# Mutating a minibinder against nucleoid-associated protein D6775_11040

The target is nucleoid-associated protein D6775_11040 from the Terrabacteria group, possibly a single domain of it.

Target sequence: MAKKKRVRKSYRSPGSRAGGRGGLPGLGGGDMMAQVQQMQEQMAAVNEALADETLEVSAGGGVITVVVTGQQEIREIRIEPDVVDPEDVEMLQDLIVAAVNEALEQSRKLASERMEAITAGLGLPPGLL

Starting minibinder, 63 residues: SNERTYRAFYAIFRALRHLIRRLERKIERGEGTPEVRARLAETKAELKKEEADFRRFEKLVRR

This is the structural model for those sequences.
């Protein structure tokens, strides 16, 4: 592999425990595979919990409201009836596109924050997962 | 994209102004319940907020 070494390194913490993985000193030696499996199980559990977590995202102060899960599944779209104008369908289309895109963005941010909490709790550098 | 963001703001402006006109007509017809008047005030405040957000967006993309 001829890839260049990454120039951007997070500051290493050589004085911190090398195993900052949950602060369990007895896990040294060859149990890295157990820590990887444990991390994967935590990530799976967080992902399952995200399916049940919802966000309400509004455009225009509530003229469009989108309910989305932490897994980017749209559950509901509510539309203020008084903004529905049969002579201006393009306005409604643009509102819905804007609201859905914002909802998806916030859902991705929520999922990312939950996953970062796992890496922070394990003492892993940001971006390792 | 910037174009989609402009379209979104303009659609929000049109929708909020449309809603304001409808609520004002209700009041003019004598249907100005406390709920209608509260809704009108909230909608006007939201339009001001969206206009301020749009100006902030324009400054970020201005070249």
């Amino acid at each position: 592999m001829a890839k260049k070494k990454r120039v951007r390194k997070s500051y290493r913490s050589p004085g911190s425990r090398a195993g900052g993985r949950g602060g369990l000193p007895g896990l040294g030696g060859g149990d890295m595979m157990a820590q990887v499996q444990q991390m994967q199980e935590q990530m799976a559990a967080v992902n399952e919990a995200l399916a049940d977590e919802t966000l309400e995202v509004s455009a225009g102060g509530g003229v469009i409201t989108v309910v989305v899960t932490g897994q980017q599944e749209i559950r509901e779209i509510r539309i203020e009836p008084d903004v529905v104008d049969p002579e201006d369908v393009e306005m409604l289309q643009d509102l819905i596109v804007a609201a859905v895109n914002e909802a998806l963005e916030q859902s991705r941010k929520l999922a990312s924050e939950r996953m970062e909490a796992i890496t922070a709790g394990l003492g892993l550098p940001p971006g390792l997962l | 994209s910037n174009e989609r963001t402009y379209r979104a703001f303009y659609a929000i402006f049109r929708a909020l102004r449309h809603l304001i006109r409808r609520l004002e007509r209700k009041i003019e017809r004598g249907e100005g319940t406390p709920e209608v008047r509260a809704r009108l005030a909230e909608t006007k405040a939201e339009l001001k907020k969206e206009e301020a957000d749009f100006r902030r967006f324009e400054k970020l993309v201005r070249r």

The site combines acidic target residues (E80, D82, D88, E90, D94), a hydrophobic patch (V63, V83, M91, L95) and a loop containing G60 and G61. Helix 1 of the binder lies across the patch and most of the acidic groups, while helix 2 reaches E80 and the glycine loop. None of these binders has been made or assayed, so all structures and binding effects are predictions.

Each candidate is built from, and compared with, the best design so far, called the reference. Mutations always refer to the binder.

## R14A and A15I

Together, R14A and A15I are predicted to diminish binding sharply. In helix 1 of the reference, R14 forms a salt bridge with target D88 and rests on M91, while A15 sits against V83 and L95. The candidate cannot be placed reliably. Lost charge pairing or crowding by isoleucine could be responsible.

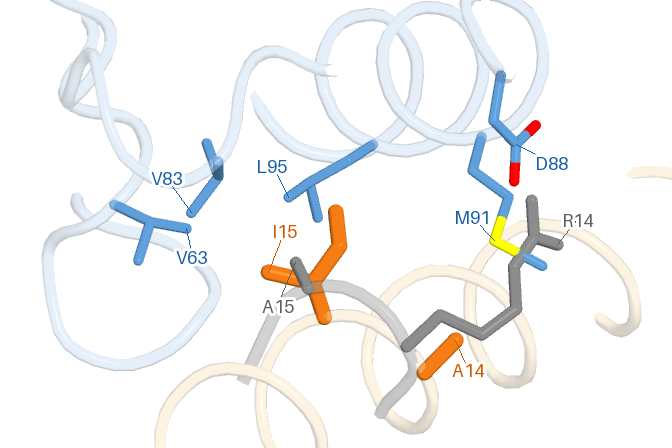
R14A and A15I near target V63, V83, D88, M91 and L95, with old side chains gray, new ones orange and target residues blue. Only one of the repeated predictions is pictured each time, with dashes for its possible hydrogen bonds; some don't hold up in repeat predictions, and the text doesn't count them.

## L16Q and E46D

Combining L16Q with E46D is predicted to be harmful. Binder L16 only grazes target G60 and V63, and glutamine grazes G61. On helix 2, E46 lies against both glycines and hydrogen-bonds to the G61 backbone, whereas the shorter aspartate holds no lasting contact. Binder L19 also leaves target D82, and binder R39 trades its E80 salt bridge for a hydrogen bond to the G61 backbone. Neither mutation can be blamed alone.

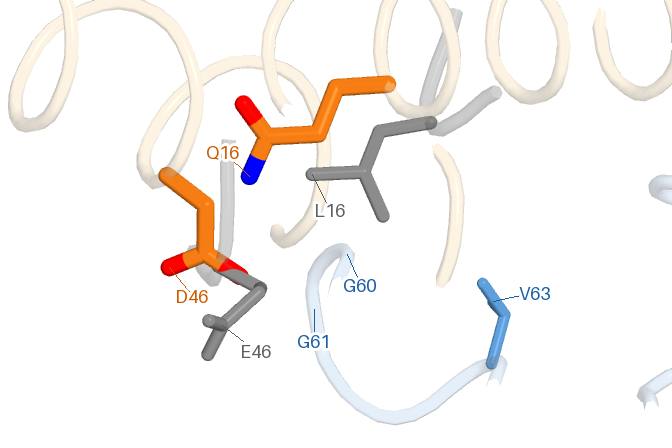
L16Q and E46D beside target G60, G61 and V63.

## E46S

On its own, E46S is predicted to be harmless, and the reference stays. Serine merely brushes target G60 and G61, so the glutamate's packing and backbone hydrogen bond appear dispensable.

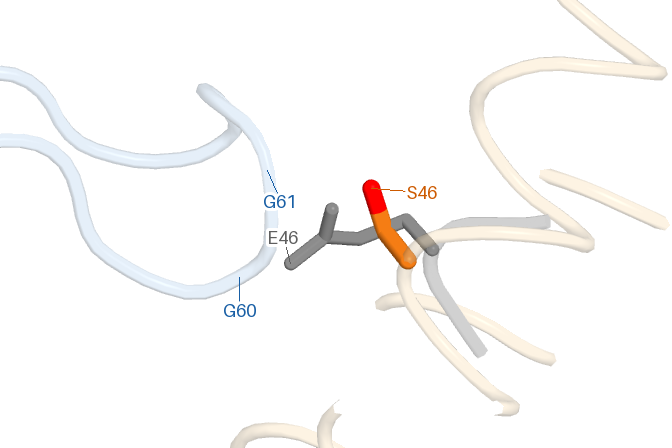
E46S beside target G60 and G61.

## I12Y

The helix 1 mutation I12Y is predicted to diminish binding. Isoleucine contacts target L95; tyrosine also reaches A59 and A98, but the binder shifts. Its R7 loses the D94 salt bridge, and its R14 leaves D88 and M91 for E90. New contacts from binder H18 to D88 and L19 to G60 apparently fail to compensate. The ring may be too large for the original arrangement.

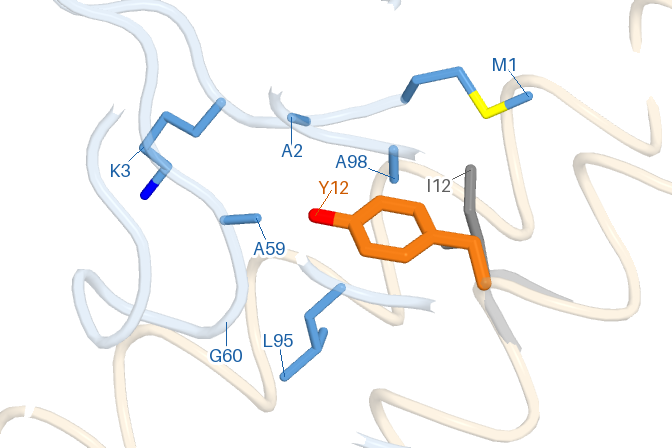
I12Y, with the old binder laid onto the new pose, near target residues including A59, L95 and A98.

## L19K and K26H

The pair L19K and K26H is predicted to be harmful. Binder position 19 exchanges packing against target D82 for packing and a salt bridge with E80, while position 26 loses its faint touch on D82. An added salt bridge thus guarantees nothing, although the two mutations' effects cannot be separated.

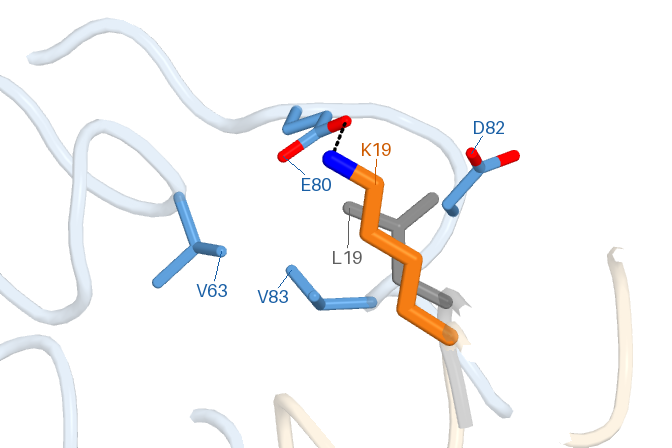
L19K among target V63, E80, D82 and V83.

## R39I

On helix 2, R39I is predicted to diminish binding. Arginine pairs with target E80, whereas the short, uncharged isoleucine finds no stable partner. Binder R22 gains a hydrogen bond to the D82 backbone, but the lost salt bridge seems to matter more.

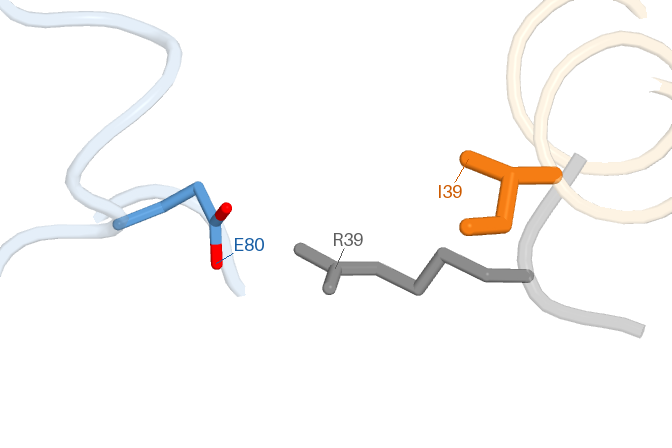
R39I opposite target E80.

## E46D and E50D

Shortening two helix 2 glutamates, through E46D and E50D, is predicted to be harmful. D46 gives up its hold on the target's glycine loop and only skims G61. Position 50 moves from a light touch on G60 to a hydrogen bond with the backbone of target M1. Since serine is tolerated at 46, the lost loop contacts alone do not explain the result.

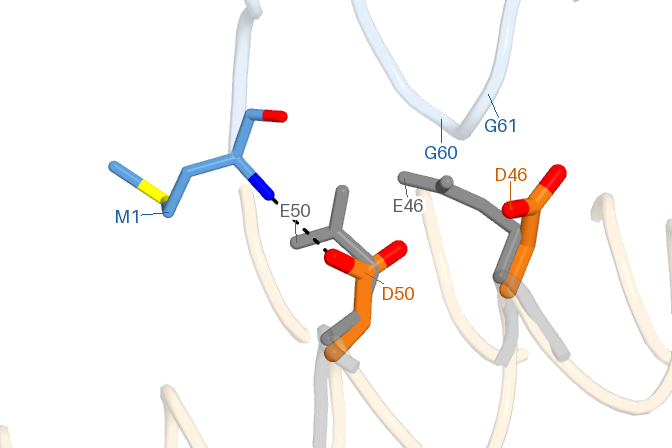
E46D and E50D with target M1, G60 and G61.

## R7P

The mutation R7P is predicted to diminish binding. Binder R7 forms salt bridges with target E90 and D94 and lies against the latter. The candidate has no dependable pose. Proline removes the charge and lacks the backbone NH used in helical hydrogen bonding, and either could matter.

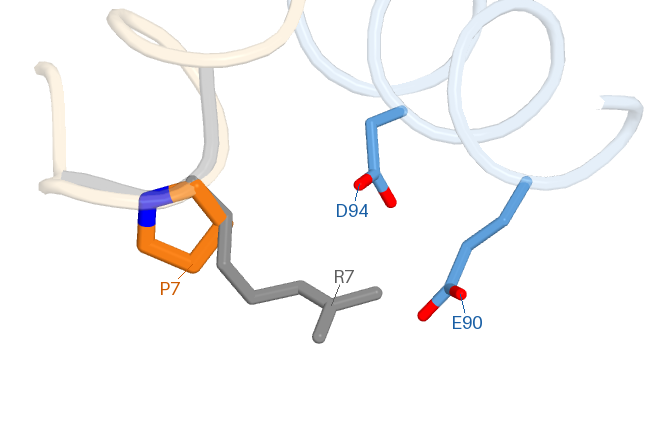
R7P near target E90 and D94, with the candidate laid onto the earlier design's pose.

## A15Q and L19V

A15Q with L19V is predicted to be very harmful. In the reference, A15 faces target V83 and L95, and L19 meets D82; the candidate's placement is uncertain. Glutamine may force a larger, polar group into the hydrophobic patch, while valine has less reach than leucine and favors helices less.

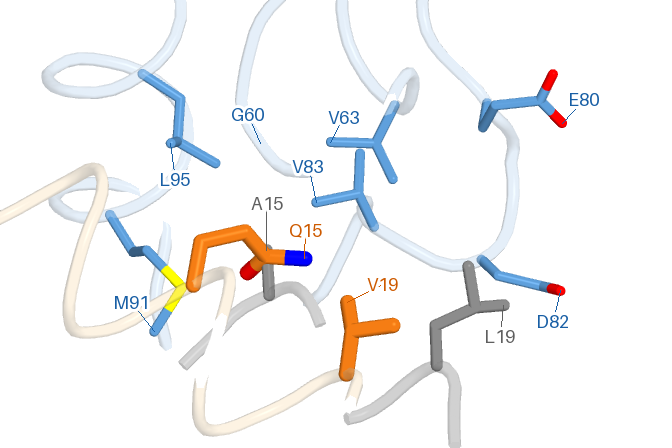
A15Q and L19V near target residues including V63, D82, V83 and L95.

## R22K

The conservative mutation R22K is predicted to boost binding. Both side chains lie against target D82 from helix 1, but arginine's salt bridge gives way to a hydrogen bond from lysine to the D82 backbone. Lysine's compact charged tip may fit this spot better. This candidate becomes the reference.

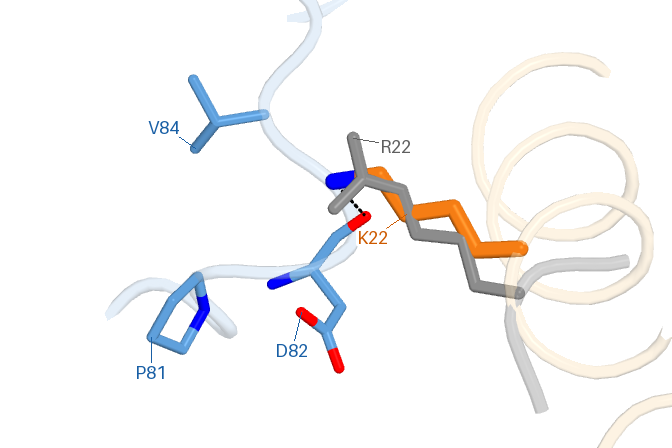
R22K beside target P81, D82 and V84.

## H18I and R25A

Adding H18I and R25A is predicted to be helpful. In the reference, H18 rests on target V83 and D85; isoleucine instead meets M91, a good nonpolar match. The pose shifts, binder L19 gains contact with E80, and binder R7 recovers the E90 salt bridge and D94 packing seen in the starting design. Position 25 has no persistent target contact before or after, which makes H18I the likelier cause, though it is not isolated. Both mutations join R22K in the reference.

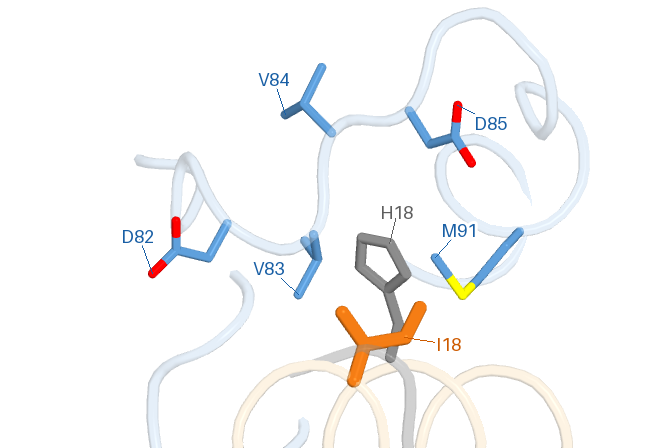
H18I with target D82, V83, V84, D85 and M91.

## I18H and L19N

The reversion I18H, combined with L19N, is predicted to diminish binding greatly. In the reference, I18 covers target M91, and L19 lies across E80, D82 and V83. No convincing pose emerges for the candidate, plausibly because two neighboring nonpolar side chains become polar at once.

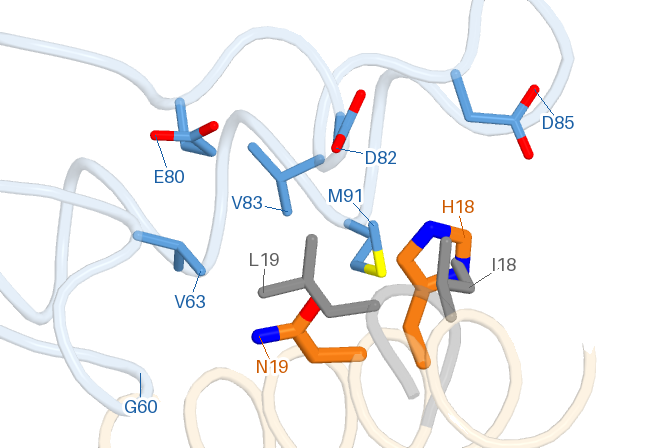
I18H and L19N near target residues including E80, D82, V83 and M91.

## L19F

By itself, L19F is predicted to be very harmful. Phenylalanine keeps leucine's contacts with target E80 and D82 but misses V83, and binder R7 loses its salt bridge to E90. Both side chains are hydrophobic, so shape seems to count: a flat ring may not settle where branched leucine does.

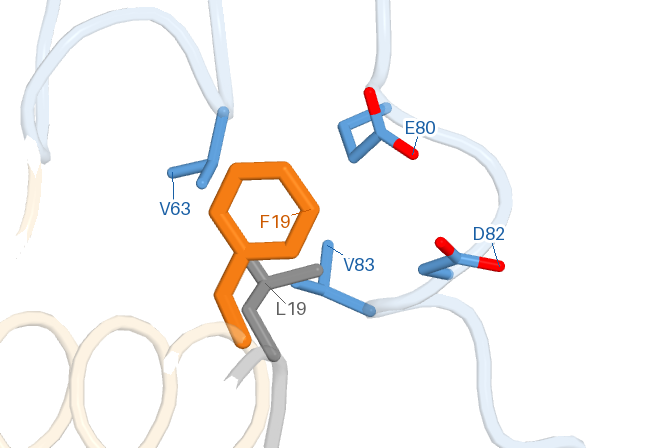
L19F among target V63, E80, D82 and V83.

## R4Q and K48A

R4Q and K48A together are predicted to leave binding about the same, and are not kept. Binder position 4 hardly reaches target N101 with either side chain, and position 48 makes no sustained contact. These positive charges appear to contribute little, despite the acidic site.

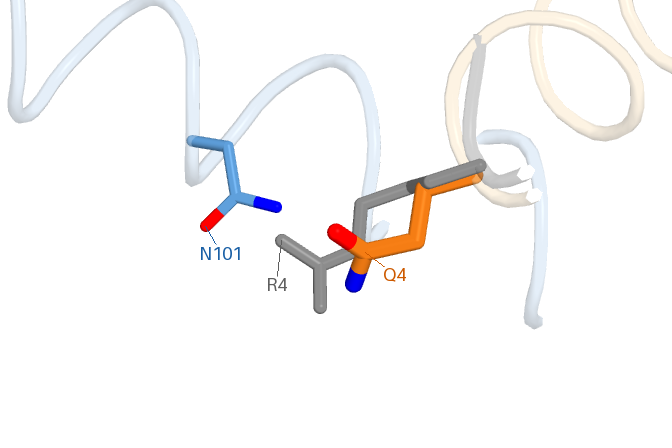
R4Q near target N101.

## A8S

A8S is predicted to be harmless, but is not carried forward. On helix 1, alanine lightly touches target A98, and serine brushes both D94 and A98. There seems to be room for a hydroxyl, with little for it to do.

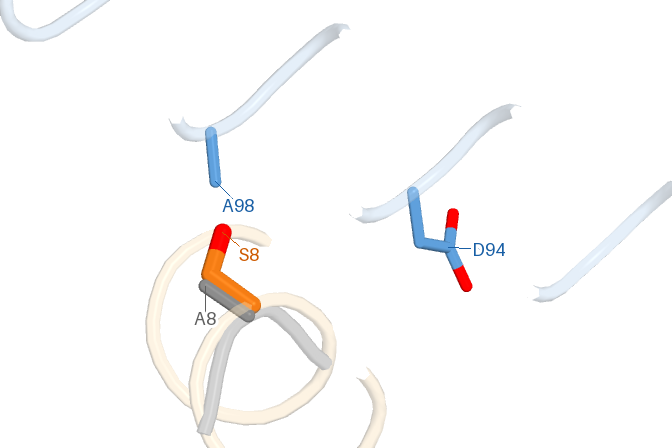
A8S beside target D94 and A98.

## E42F

The helix 2 mutation E42F is predicted to be neutral, leaving the reference unchanged. Glutamate has no regular partner, while phenylalanine settles against target G61. Meanwhile, binder E46 loses its G60 packing and G61 hydrogen bond. The changes may cancel, or contacts with this loop may simply be worth little.

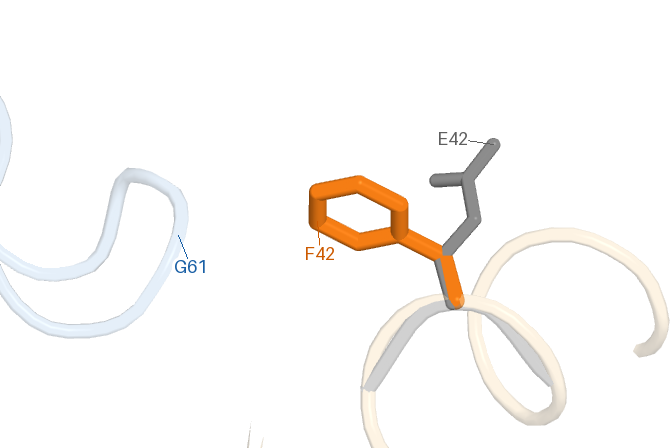
E42F near target G61, with the old binder laid onto the new pose.

## R7K and L16K

Introducing R7K and L16K is predicted to diminish binding severely. In the reference, R7 bridges target E90 and D94, and L16 sits at the fringe of G60 and V63. The candidate yields no trustworthy pose. Lysine may fail to reproduce arginine's broad contact at 7, or a charge at 16 may be unwelcome beside nonpolar V63.

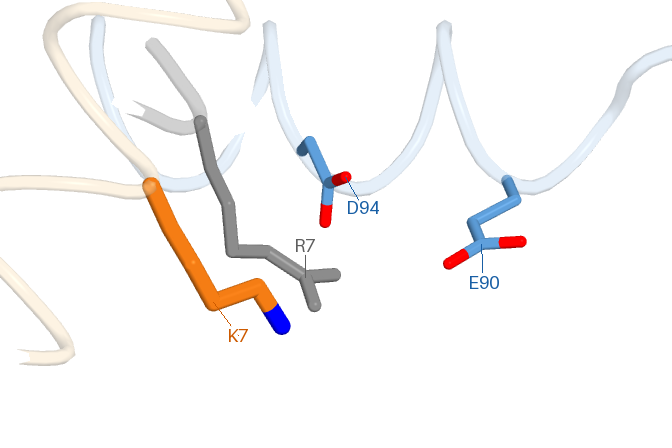
R7K opposite target E90 and D94.

## I12Y and K22F

Pairing I12Y with K22F is predicted to be very harmful. Binder I12 rests on target L95, and K22 hydrogen-bonds to the D82 backbone; where their replacements sit is unresolved. Tyrosine is already unfavorable in the starting design, and phenylalanine may add to the cost because its side chain offers neither charge nor a hydrogen-bond donor.

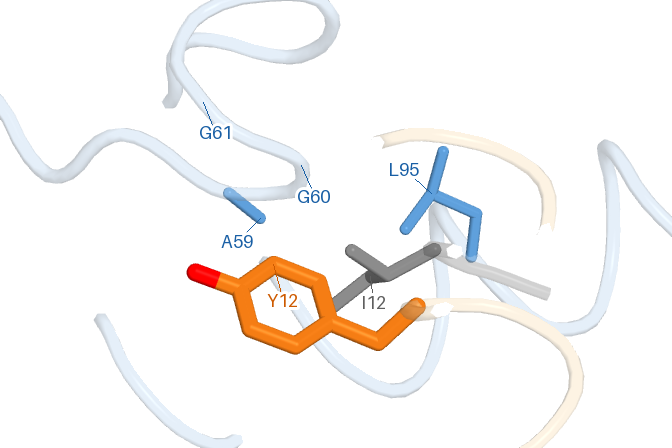
I12Y near target A59, G60, G61 and L95.

## The final design

The best design carries H18I, R22K and R25A. It is predicted to bind far better than the starting design, and its interface is modelled with confidence.

Final sequence: SNERTYRAFYAIFRALRILIRKLEAKIERGEGTPEVRARLAETKAELKKEEADFRRFEKLVRR

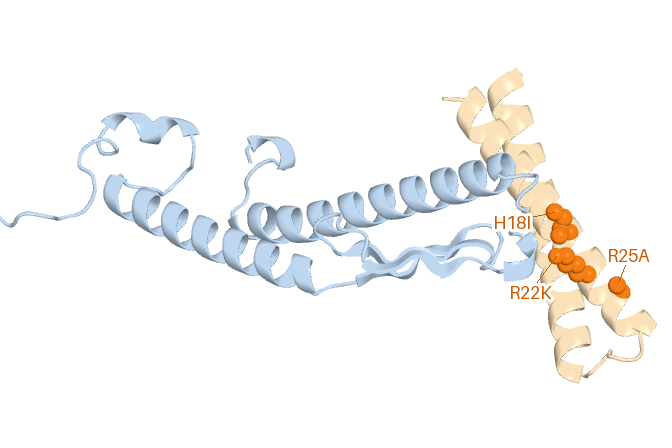
The final complex, with the target pale blue, the binder pale orange and the H18I, R22K and R25A side chains as orange spheres.

## What this target wants from a binder

The predictions favor a closely fitted nonpolar face on helix 1. Binder A11 and I12 meet target L95, small A15 fits against V63, V83 and L95, I18 covers M91, and L19 spans E80, D82 and V83.

Around that face, they favor positive side chains with specific target partners: R7 with E90 and D94, R14 with D88, K22 with the D82 backbone, and R39 with E80. Single mutations support the choices at 7, 12, 19, 22 and 39. The evidence at 14, 15 and 18 comes from pairs, and A11 is never varied.

Binder positions 4, 8, 42 and 48 tolerate the substitutions tried, and 46 accepts serine. The predictions argue against aromatic rings at 12 and 19, proline at 7 and isoleucine at 39. More tentatively, because the mutations come in pairs, they disfavor larger residues at 15, polar ones at 16 and 19, and aspartate at 46.